The surface this nanobody covers is built largely from β-strands and the loops beside them. It offers exposed hydrophobic side chains set among charges of both signs, so a partner must suit both. It belongs to a DUF4279 domain-containing protein from Burkholderiaceae.

Target sequence: MGRLRKTMASIRIIGDDLHPDEITSLLRCTPTESQSKGDELVGKRDGRSRIAAFGRWSLKAPAQEPGNLDAQVAWLLTATTSDLDAWQSIAARYKVDLFCGLFMDQWNDGESISAASLLALGSRHIQLDLDIYGAAIGEPEGSSTISNVRL

Starting nanobody: QVQLQESGGGLVQAGGSLRLSCAASGRTSSLYAMGWFRQAPGKEREFVAAVVWSYPVTYYADSVKGRFTISRDNAKNTVFLQMNSLKPEDTAVYYCAGSSSRNDDDFFYNPDYWGKGTQVTVSS

The predicted pose of the binder on its target:
């Protein structure tokens, strides 16, 4: 039985003409990152300036090691409005997802998402978007001796 | 791994229309976003339009919004750019581009795949 080594989860709201201050007001939540189309952005790694091609509002939950998507959903939904009409108005105009980074530790790992979390996300029109990273190559560590459970 | 092939370029009078196509082949299941950039003589390559493969979400440069429409045919792994109300300043080589990253920013700043380009010339 394998658990994910880590999970990362962010609510992302994206649209060509999205204005982050409007989203902040509707959700009653300050984002972790935001941009308006036309903003000058400076790349962290290369220092190059670029022009934002779209608007974005995103809120990142604390990473979980080991993985725990339900805890991250709870954190995100507590941090944002429970007003479902606000969420519906956003989703009618913009892309709304929960962007999940799933980091495997072994070749056979998994994670559960509760029915309550799925309902809460669905009620807000939040699509689940999974970005899955395999385990490190060539790593038959002692942690894998028998912990690789046959099912 | 992914090859992109543009078609549909040509010469058109100002006010006219053209439709560009880009067919993707190879390991196309890895694509997340596809779209178009253009480069006019003496200018830097610039973003034109993009569509996300799994969502009905589209992006446009301000200079083309309302005049250009991007669309896709998932069964054929093809994207289209319908260009209406063409202006002389739309004259450029149009490049199809693709990204496998699920981070939408990566298409705009570092797409993984590029086509060879197709010339669009708009005469006045």
């Amino acid at each position: 039985m394998g658990r994910l080594r880590k999970t990362m989860a962010s609510i992302r709201i994206i649209g060509d003409d999205l204005h982050p201050d409007e989203i902040t007001s509707l959700l009653r939540c300050t984002p972790t990152e935001s941009q308006s189309k036309g903003d000058e952005l400076v790349g962290k790694r290369d220092g190059r300036s670029r022009i934002a091609a779209f608007g974005r509002w995103s809120l990142k939950a604390p990473a979980q090691e080991p993985g725990n998507l339900d805890a991250q959903v709870a954190w995100l939904l507590t941090a944002t409005t429970s007003d479902l009409d606000a969420w519906q108005s956003i989703a009618a105009r913009y892309k709304v997802d929960l962007f999940c980074g799933l980091f495997m530790d072994q070749w056979n790992d998994g994670e559960s998402i509760s029915a309550a979390s799925l309902l809460a996300l669905g009620s807000r029109h939040i699509q689940l978007d999974l970005d899955i990273y395999g385990a490190a190559i060539g790593e038959p560590e002692g942690s894998s001796t028998i912990s690789n459970v046959r099912l | 791994q992914v090859q992109l092939q543009e078609s549909g370029g040509g010469l058109v009078q100002a006010g006219g229309s053209l439709r560009l196509s880009c067919a993707a082949s190879g390991r196309t299941s890895s694509l997340y976003a596809m779209g178009w950039f253009r480069q006019a003589p003496g200018k830097e390559r610039e973003f034109v339009a993009a569509v996300v493969w799994s969502y009905p979400v589209t992006y446009y440069a301000d200079s083309v919004k309302g005049r250009f429409t991007i669309s896709r045919d998932n069964a054929k792994n093809t994207v289209f750019l319908q260009m209406n109300s063409l202006k002389p300043e739309d004259t450029a080589v149009y490049y199809c581009a693709g990204s496998s990253s699920r981070n939408d920013d990566d298409f705009f700043y570092n797409p993984d795949y590029w086509g060879k380009g197709t010339q669009v010339t708009v005469s006045s």

Residues are numbered sequentially along each chain, with no antibody scheme. The structures and outcomes here are all computed from models of the interface, and none is measured. Every swap is in the binder, and each mutant is made from and compared with the incumbent, the best design up to that point.

## Mutant 1: Y55A and Y59E

Both tyrosines sit in CDR2. Y55 lies against the target's K95 and Q127 and hydrogen-bonds to its D97, while Y59 covers the target's I14 and F54.

The mutant comes out behind in the prediction and is dropped. The model cannot place it reliably on the target. Losing both rings and bringing a charge to a hydrophobic patch could be costly, but the swaps cannot be judged separately.

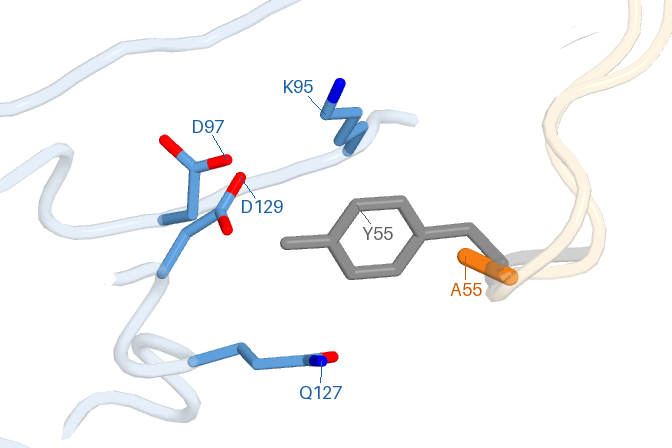
Y55A, laid onto the incumbent's pose near target K95, D97, Q127 and D129, with the old side chain gray, the new one orange and target residues blue. Only one of the repeated predictions is pictured each time, with dashes for its possible hydrogen bonds; some don't hold up in repeat predictions, and the text doesn't count them.

## Mutant 2: Y59R

Arginine replaces the same CDR2 ring over the target's I14 and F54, with Y55 left intact.

In the prediction this falls behind, so tyrosine stays. No dependable binding mode emerges. A flexible, charged chain is probably a poor substitute for a flat ring on these nonpolar residues.

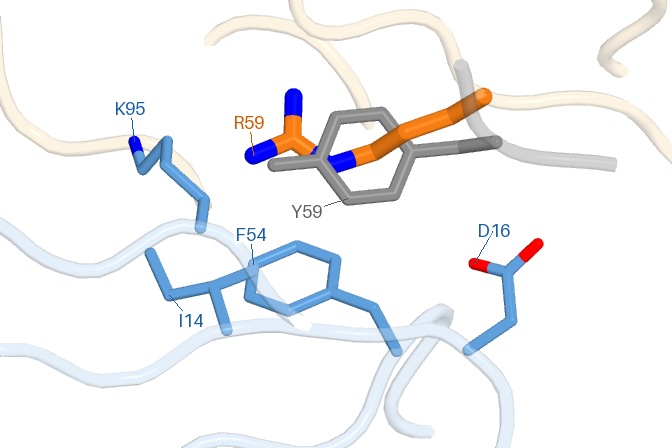
Y59R with target I14, D16, F54 and K95.

## Mutant 3: N103L

N103, in CDR3, only grazes the target's R12.

The leucine mutant comes out behind and is set aside. Its placement is uncertain, and so faint an original contact explains little. The position may prefer a side chain with a polar end.

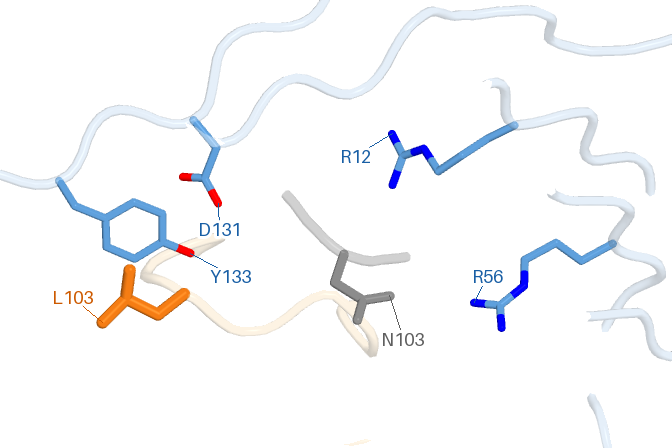
N103L, laid onto the incumbent's pose near target R12, R56, D131 and Y133.

## Mutant 4: D105E

D105 of CDR3 forms a salt bridge with the target's R56. Glutamate carries the same charge one methylene farther out.

The prediction puts this mutant ahead, making it the incumbent. E105 keeps the bridge and also reaches the target's F54, while the binder's R102 gains contact with target D131. In this setting, the extra length seems to add packing without sacrificing the charge pair.

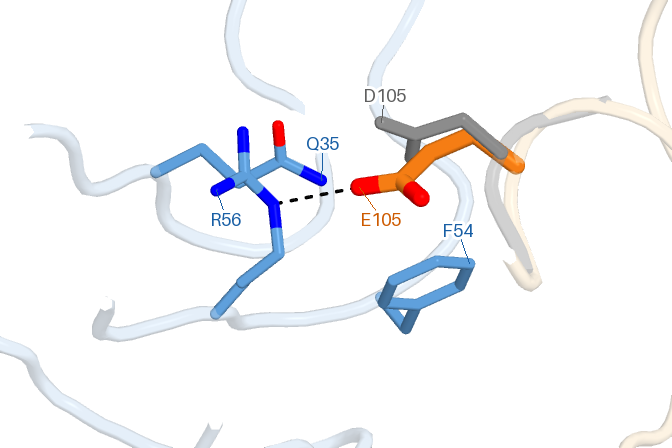
D105E with target Q35, F54 and R56.

## Mutant 5: Y32R and Y55W

Y32 in CDR1 hydrogen-bonds to the target's K95, and Y55 in CDR2 rests against that lysine and target Q127.

Together the swaps come out far behind, and neither is kept. The model finds no convincing arrangement for the complex. Arginine may repel the lysine, or tryptophan may crowd it.

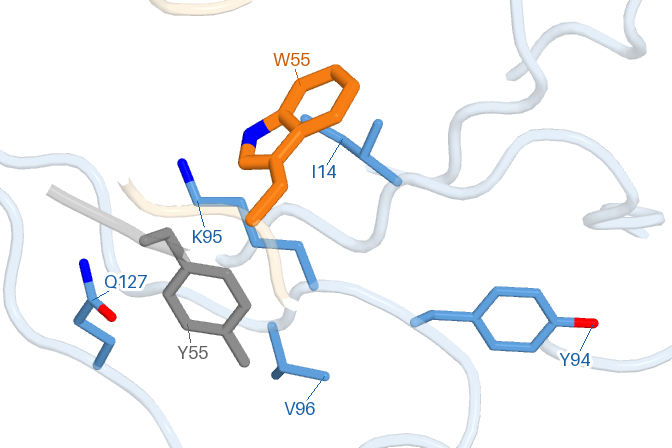
Y55W with target I14, Y94, K95, V96 and Q127.

## Mutant 6: V57Q

V57 is another CDR2 residue that leans on the target's K95.

Glutamine leaves the design behind in the prediction, and valine is retained. With no trustworthy pose to inspect, one can only infer that a compact, nonpolar side chain suits the lysine's hydrocarbon stem better than a longer, polar one.

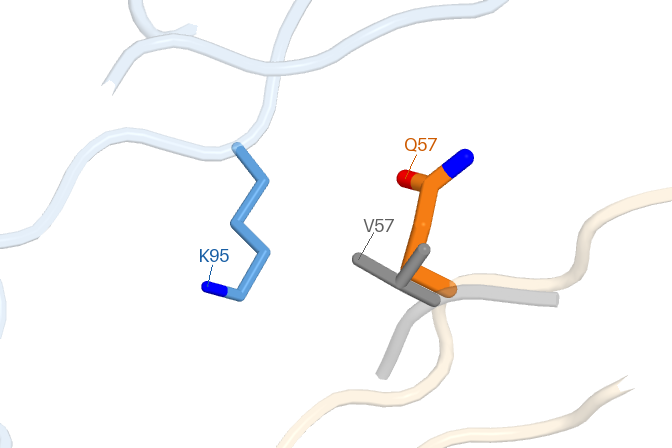
V57Q beside target K95.

## Mutant 7: Y59F

This swap removes just the hydroxyl from the CDR2 ring that covers the target's I14 and F54.

It comes out ahead and is carried forward. F59 keeps those contacts and extends to target G15 and D16. Elsewhere, binder Y32 gains a hydrogen bond to target D129, and binder D104 loses its salt bridge to target K95. Read alongside Y59R, this suggests that the patch favors a plain hydrophobic ring, which may settle more closely without the hydroxyl.

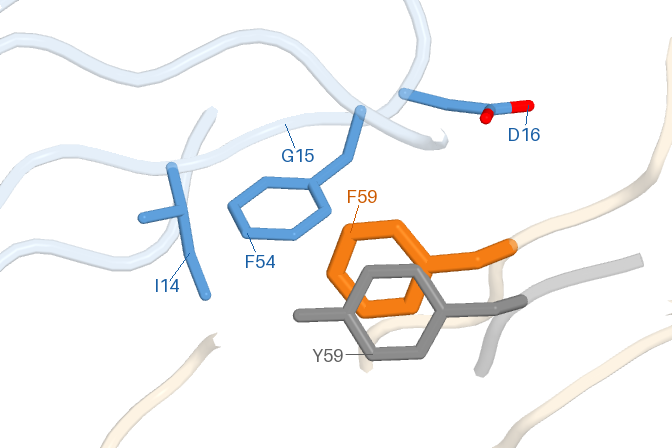
Y59F with target I14, G15, D16 and F54.

## Mutant 8: V52L

V52 in CDR2 touches the target's K95. Leucine is just as nonpolar and one carbon larger.

The mutant moves ahead in the prediction and takes over as incumbent. L52 meets the same lysine, while the hydrogen bond from binder Y32 to target D129 disappears. Leucine may fit the lysine's stem more snugly, though no new contact accounts for the gain.

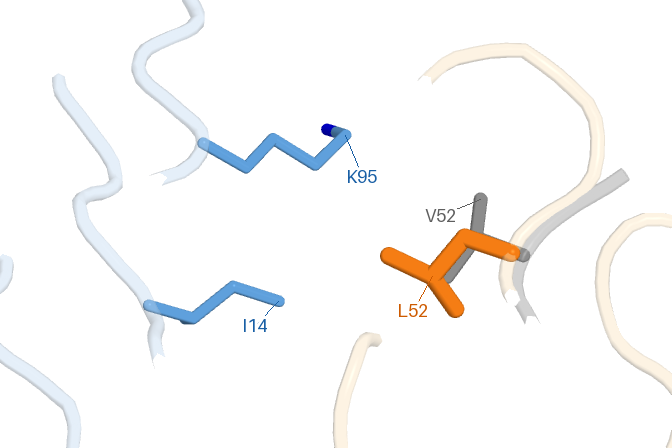
V52L with target I14 and K95.

## Mutant 9: R102D and F108D

Both positions are in CDR3. R102 makes a backbone hydrogen bond to the target's R12, lies against its F99 and D129, and forms a salt bridge with that aspartate. F108 rests on the target's A53 and F54.

This pair comes out far behind and is discarded. It cannot be positioned with confidence. One swap brings like charges together and the other trades hydrophobic cover for a carboxylate, so either could be responsible.

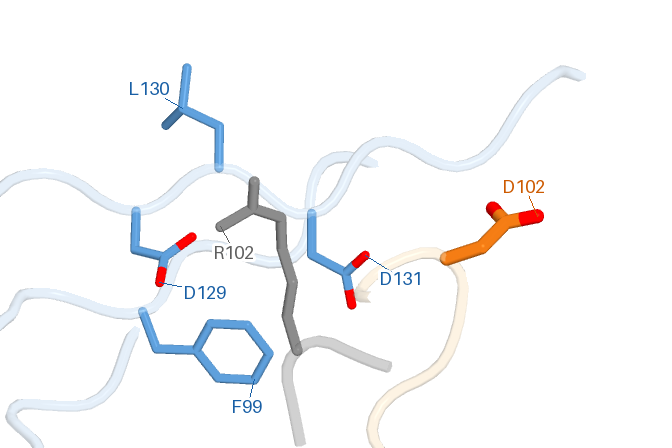
R102D, laid onto the incumbent's pose near target F99, D129, L130 and D131.

## Mutant 10: D106I

D106 lies in CDR3 but has no consistent contact with the target.

Mutant and incumbent finish about level, and the incumbent stays. I106 finds no steady partner either. The binder's Y32, F47 and S101 gain contacts with target D129, A53 and D131, respectively. Meanwhile binder V57 leaves target K95, D104 leaves target I14, and R102 loses its bridge to target D129. These shifts appear to cancel.

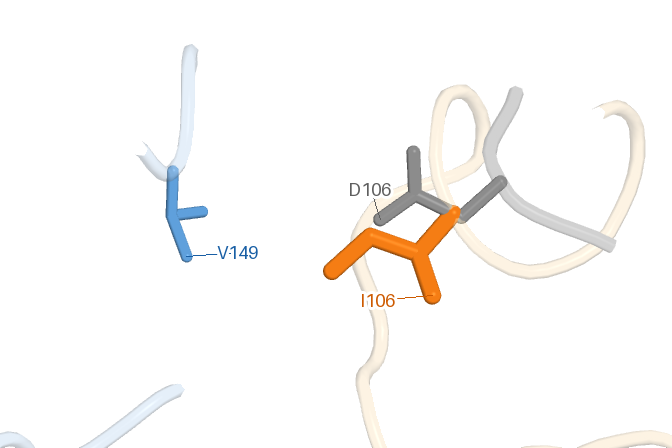
D106I near target V149.

## Mutant 11: V57P and D104E

V57 in CDR2 contacts the target's K95. D104 in CDR3 now lies against the target's I14 and F54 and forms a salt bridge with its R56.

The prediction places the mutant far behind, and both swaps are abandoned. No reliable complex is modelled. Proline could distort CDR2, or the longer acid could overfill its site, but neither is tested alone.

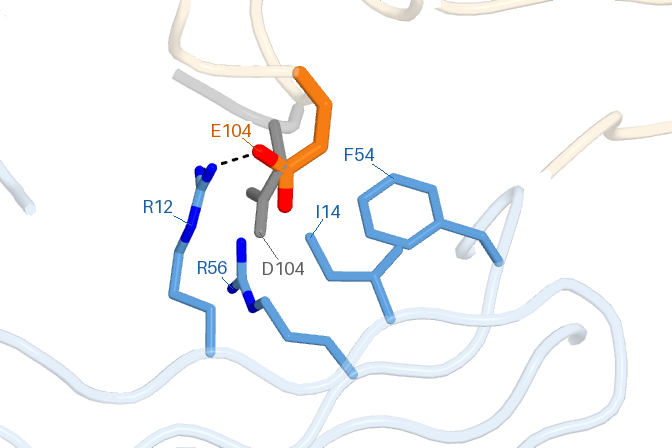
D104E with target R12, I14, F54 and R56.

## Mutant 12: A33L and S54R

A33 in CDR1 makes no regular contact with the target, and S54 in CDR2 just brushes the target's Q127.

The mutant comes out ahead, so both swaps join the incumbent. Neither new side chain holds on to the target. However, binder Y32 gains a hydrogen bond and D104 a salt bridge, both to target R12, and binder R102 touches target D131. The benefit may be indirect, through the positioning of the loops, and cannot be assigned to either swap.

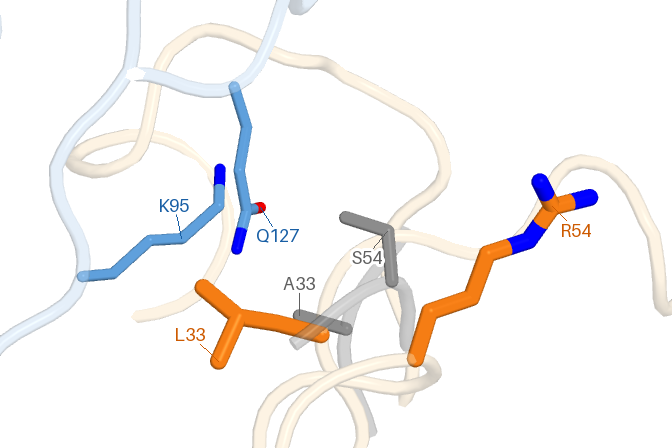
S54R and A33L, with target K95 and Q127.

## Mutant 13: D106I

The same CDR3 swap is made in the updated incumbent, where D106 still lacks a steady target partner.

The prediction comes out roughly even, and aspartate remains. I106 now touches target T145, and the binder's S101 and R102 gain contacts around target D129 and D131. Against that, binder Y32 and V57 let go of target K95, and F59 slips off target I14. The new contacts seem merely to replace old ones.

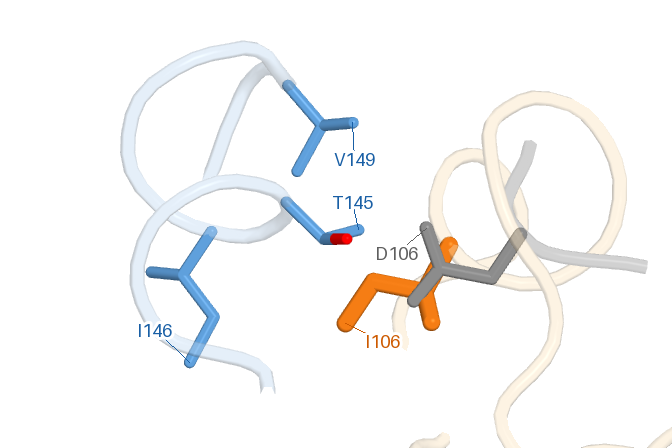
D106I with target T145, I146 and V149.

## Mutant 14: D104F

D104 of CDR3 bridges to the target's R12 and R56 while lying against its I14 and F54.

Phenylalanine comes out behind in the prediction and is not adopted. The ring touches target R12, I14 and F54 but cannot form the salt bridges. Binder Y32 also switches from target K95 to D129, and binder V57 loses that lysine. Between the arginines, a short acid apparently offers more than hydrophobic bulk.

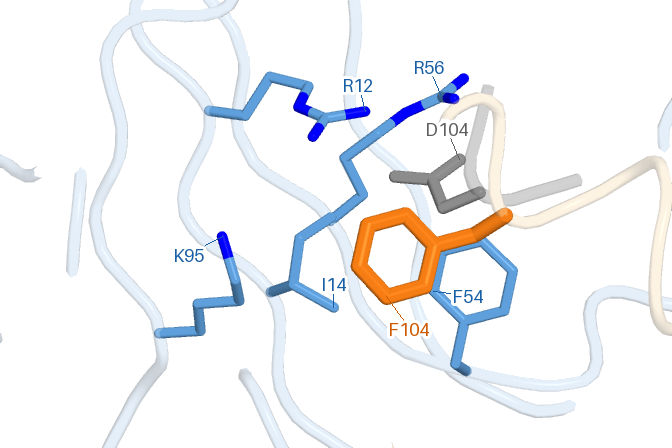
D104F with target R12, I14, F54, R56 and K95.

## Mutant 15: N103R and E105D

In CDR3, N103 lightly touches the target's R12 and F99. E105 lies along the target's R56 and pairs with its charge, and this swap restores the original aspartate.

Ahead in the prediction, this mutant becomes the incumbent. R103 rests against target F99, and D105 retains the bridge to target R56. Binder R102 loses its bridge to target D129 and its contact with D131. Arginine may suit the aromatic face of F99 while offering the polar tip that leucine lacked, but its contribution cannot be separated from the reversion.

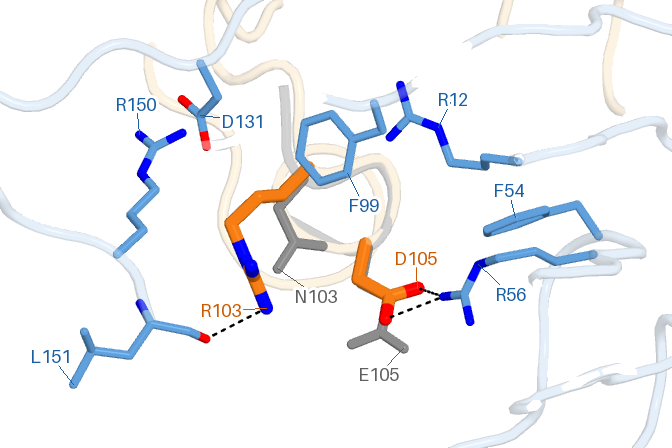
E105D and N103R with target R12, F54, R56, F99, D131, R150 and L151.

## Mutant 16: V57W and S101E

V57 in CDR2 now only skims the target's I14, G15, Y94 and K95. S101 in CDR3 has no lasting target contact.

The design comes out far behind, leaving the incumbent in place. Its position on the target is unresolved. Tryptophan may be too large for the space, or glutamate may be repelled by the target's D131.

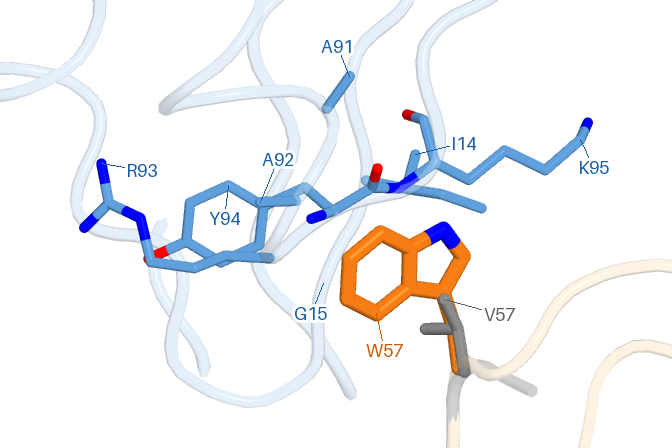
V57W, laid onto the incumbent's pose near target I14, G15, A91, A92, R93, Y94 and K95.

## What the target asks of a binder

The best design is mutant 15, which carries A33L, V52L, S54R, Y59F and N103R. It comes out far ahead of the starting nanobody in the prediction, with a confidently modelled interface.

Final sequence: QVQLQESGGGLVQAGGSLRLSCAASGRTSSLYLMGWFRQAPGKEREFVAAVLWRYPVTFYADSVKGRFTISRDNAKNTVFLQMNSLKPEDTAVYYCAGSSSRRDDDFFYNPDYWGKGTQVTVSS

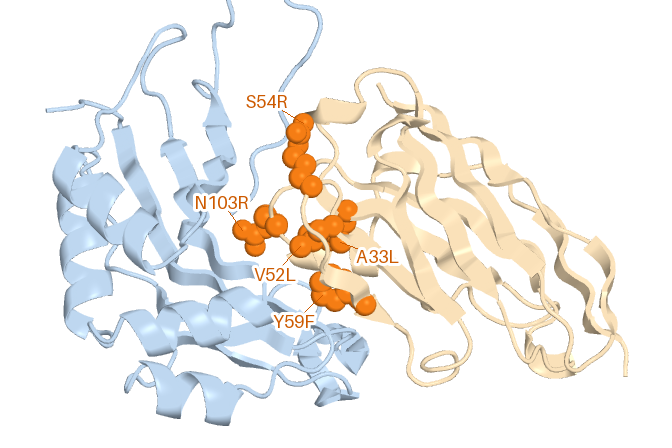
The final complex, with the target pale blue, the binder pale orange and side chains that differ from the start as orange spheres.

The predictions favor aromatic cover for the target's hydrophobic patch, with binder F59 over I14 and F54 and binder F108 over A53 and F54. Around the target's K95, they favor leucine at binder position 52, tyrosines at 32 and 55, and a small valine at 57.

They also favor acids facing the target's arginines: binder D104 between R12 and R56, and either aspartate or glutamate at binder position 105 against R56. The binder's R102 and R103 lie on target F99. Further contacts persist untested, from binder Y60, D62 and K65 to target D16 and K37, and from binder Y109 to target R50 and I51.

The predictions argue against charge at binder position 59, a ring in place of the acid at 104, leucine at 103 and glutamine at 57. Isoleucine at 106 brings no net gain. Stripping the rings at 55 or 108 and reversing the charge at 102 also look risky, though those swaps appear only in combination.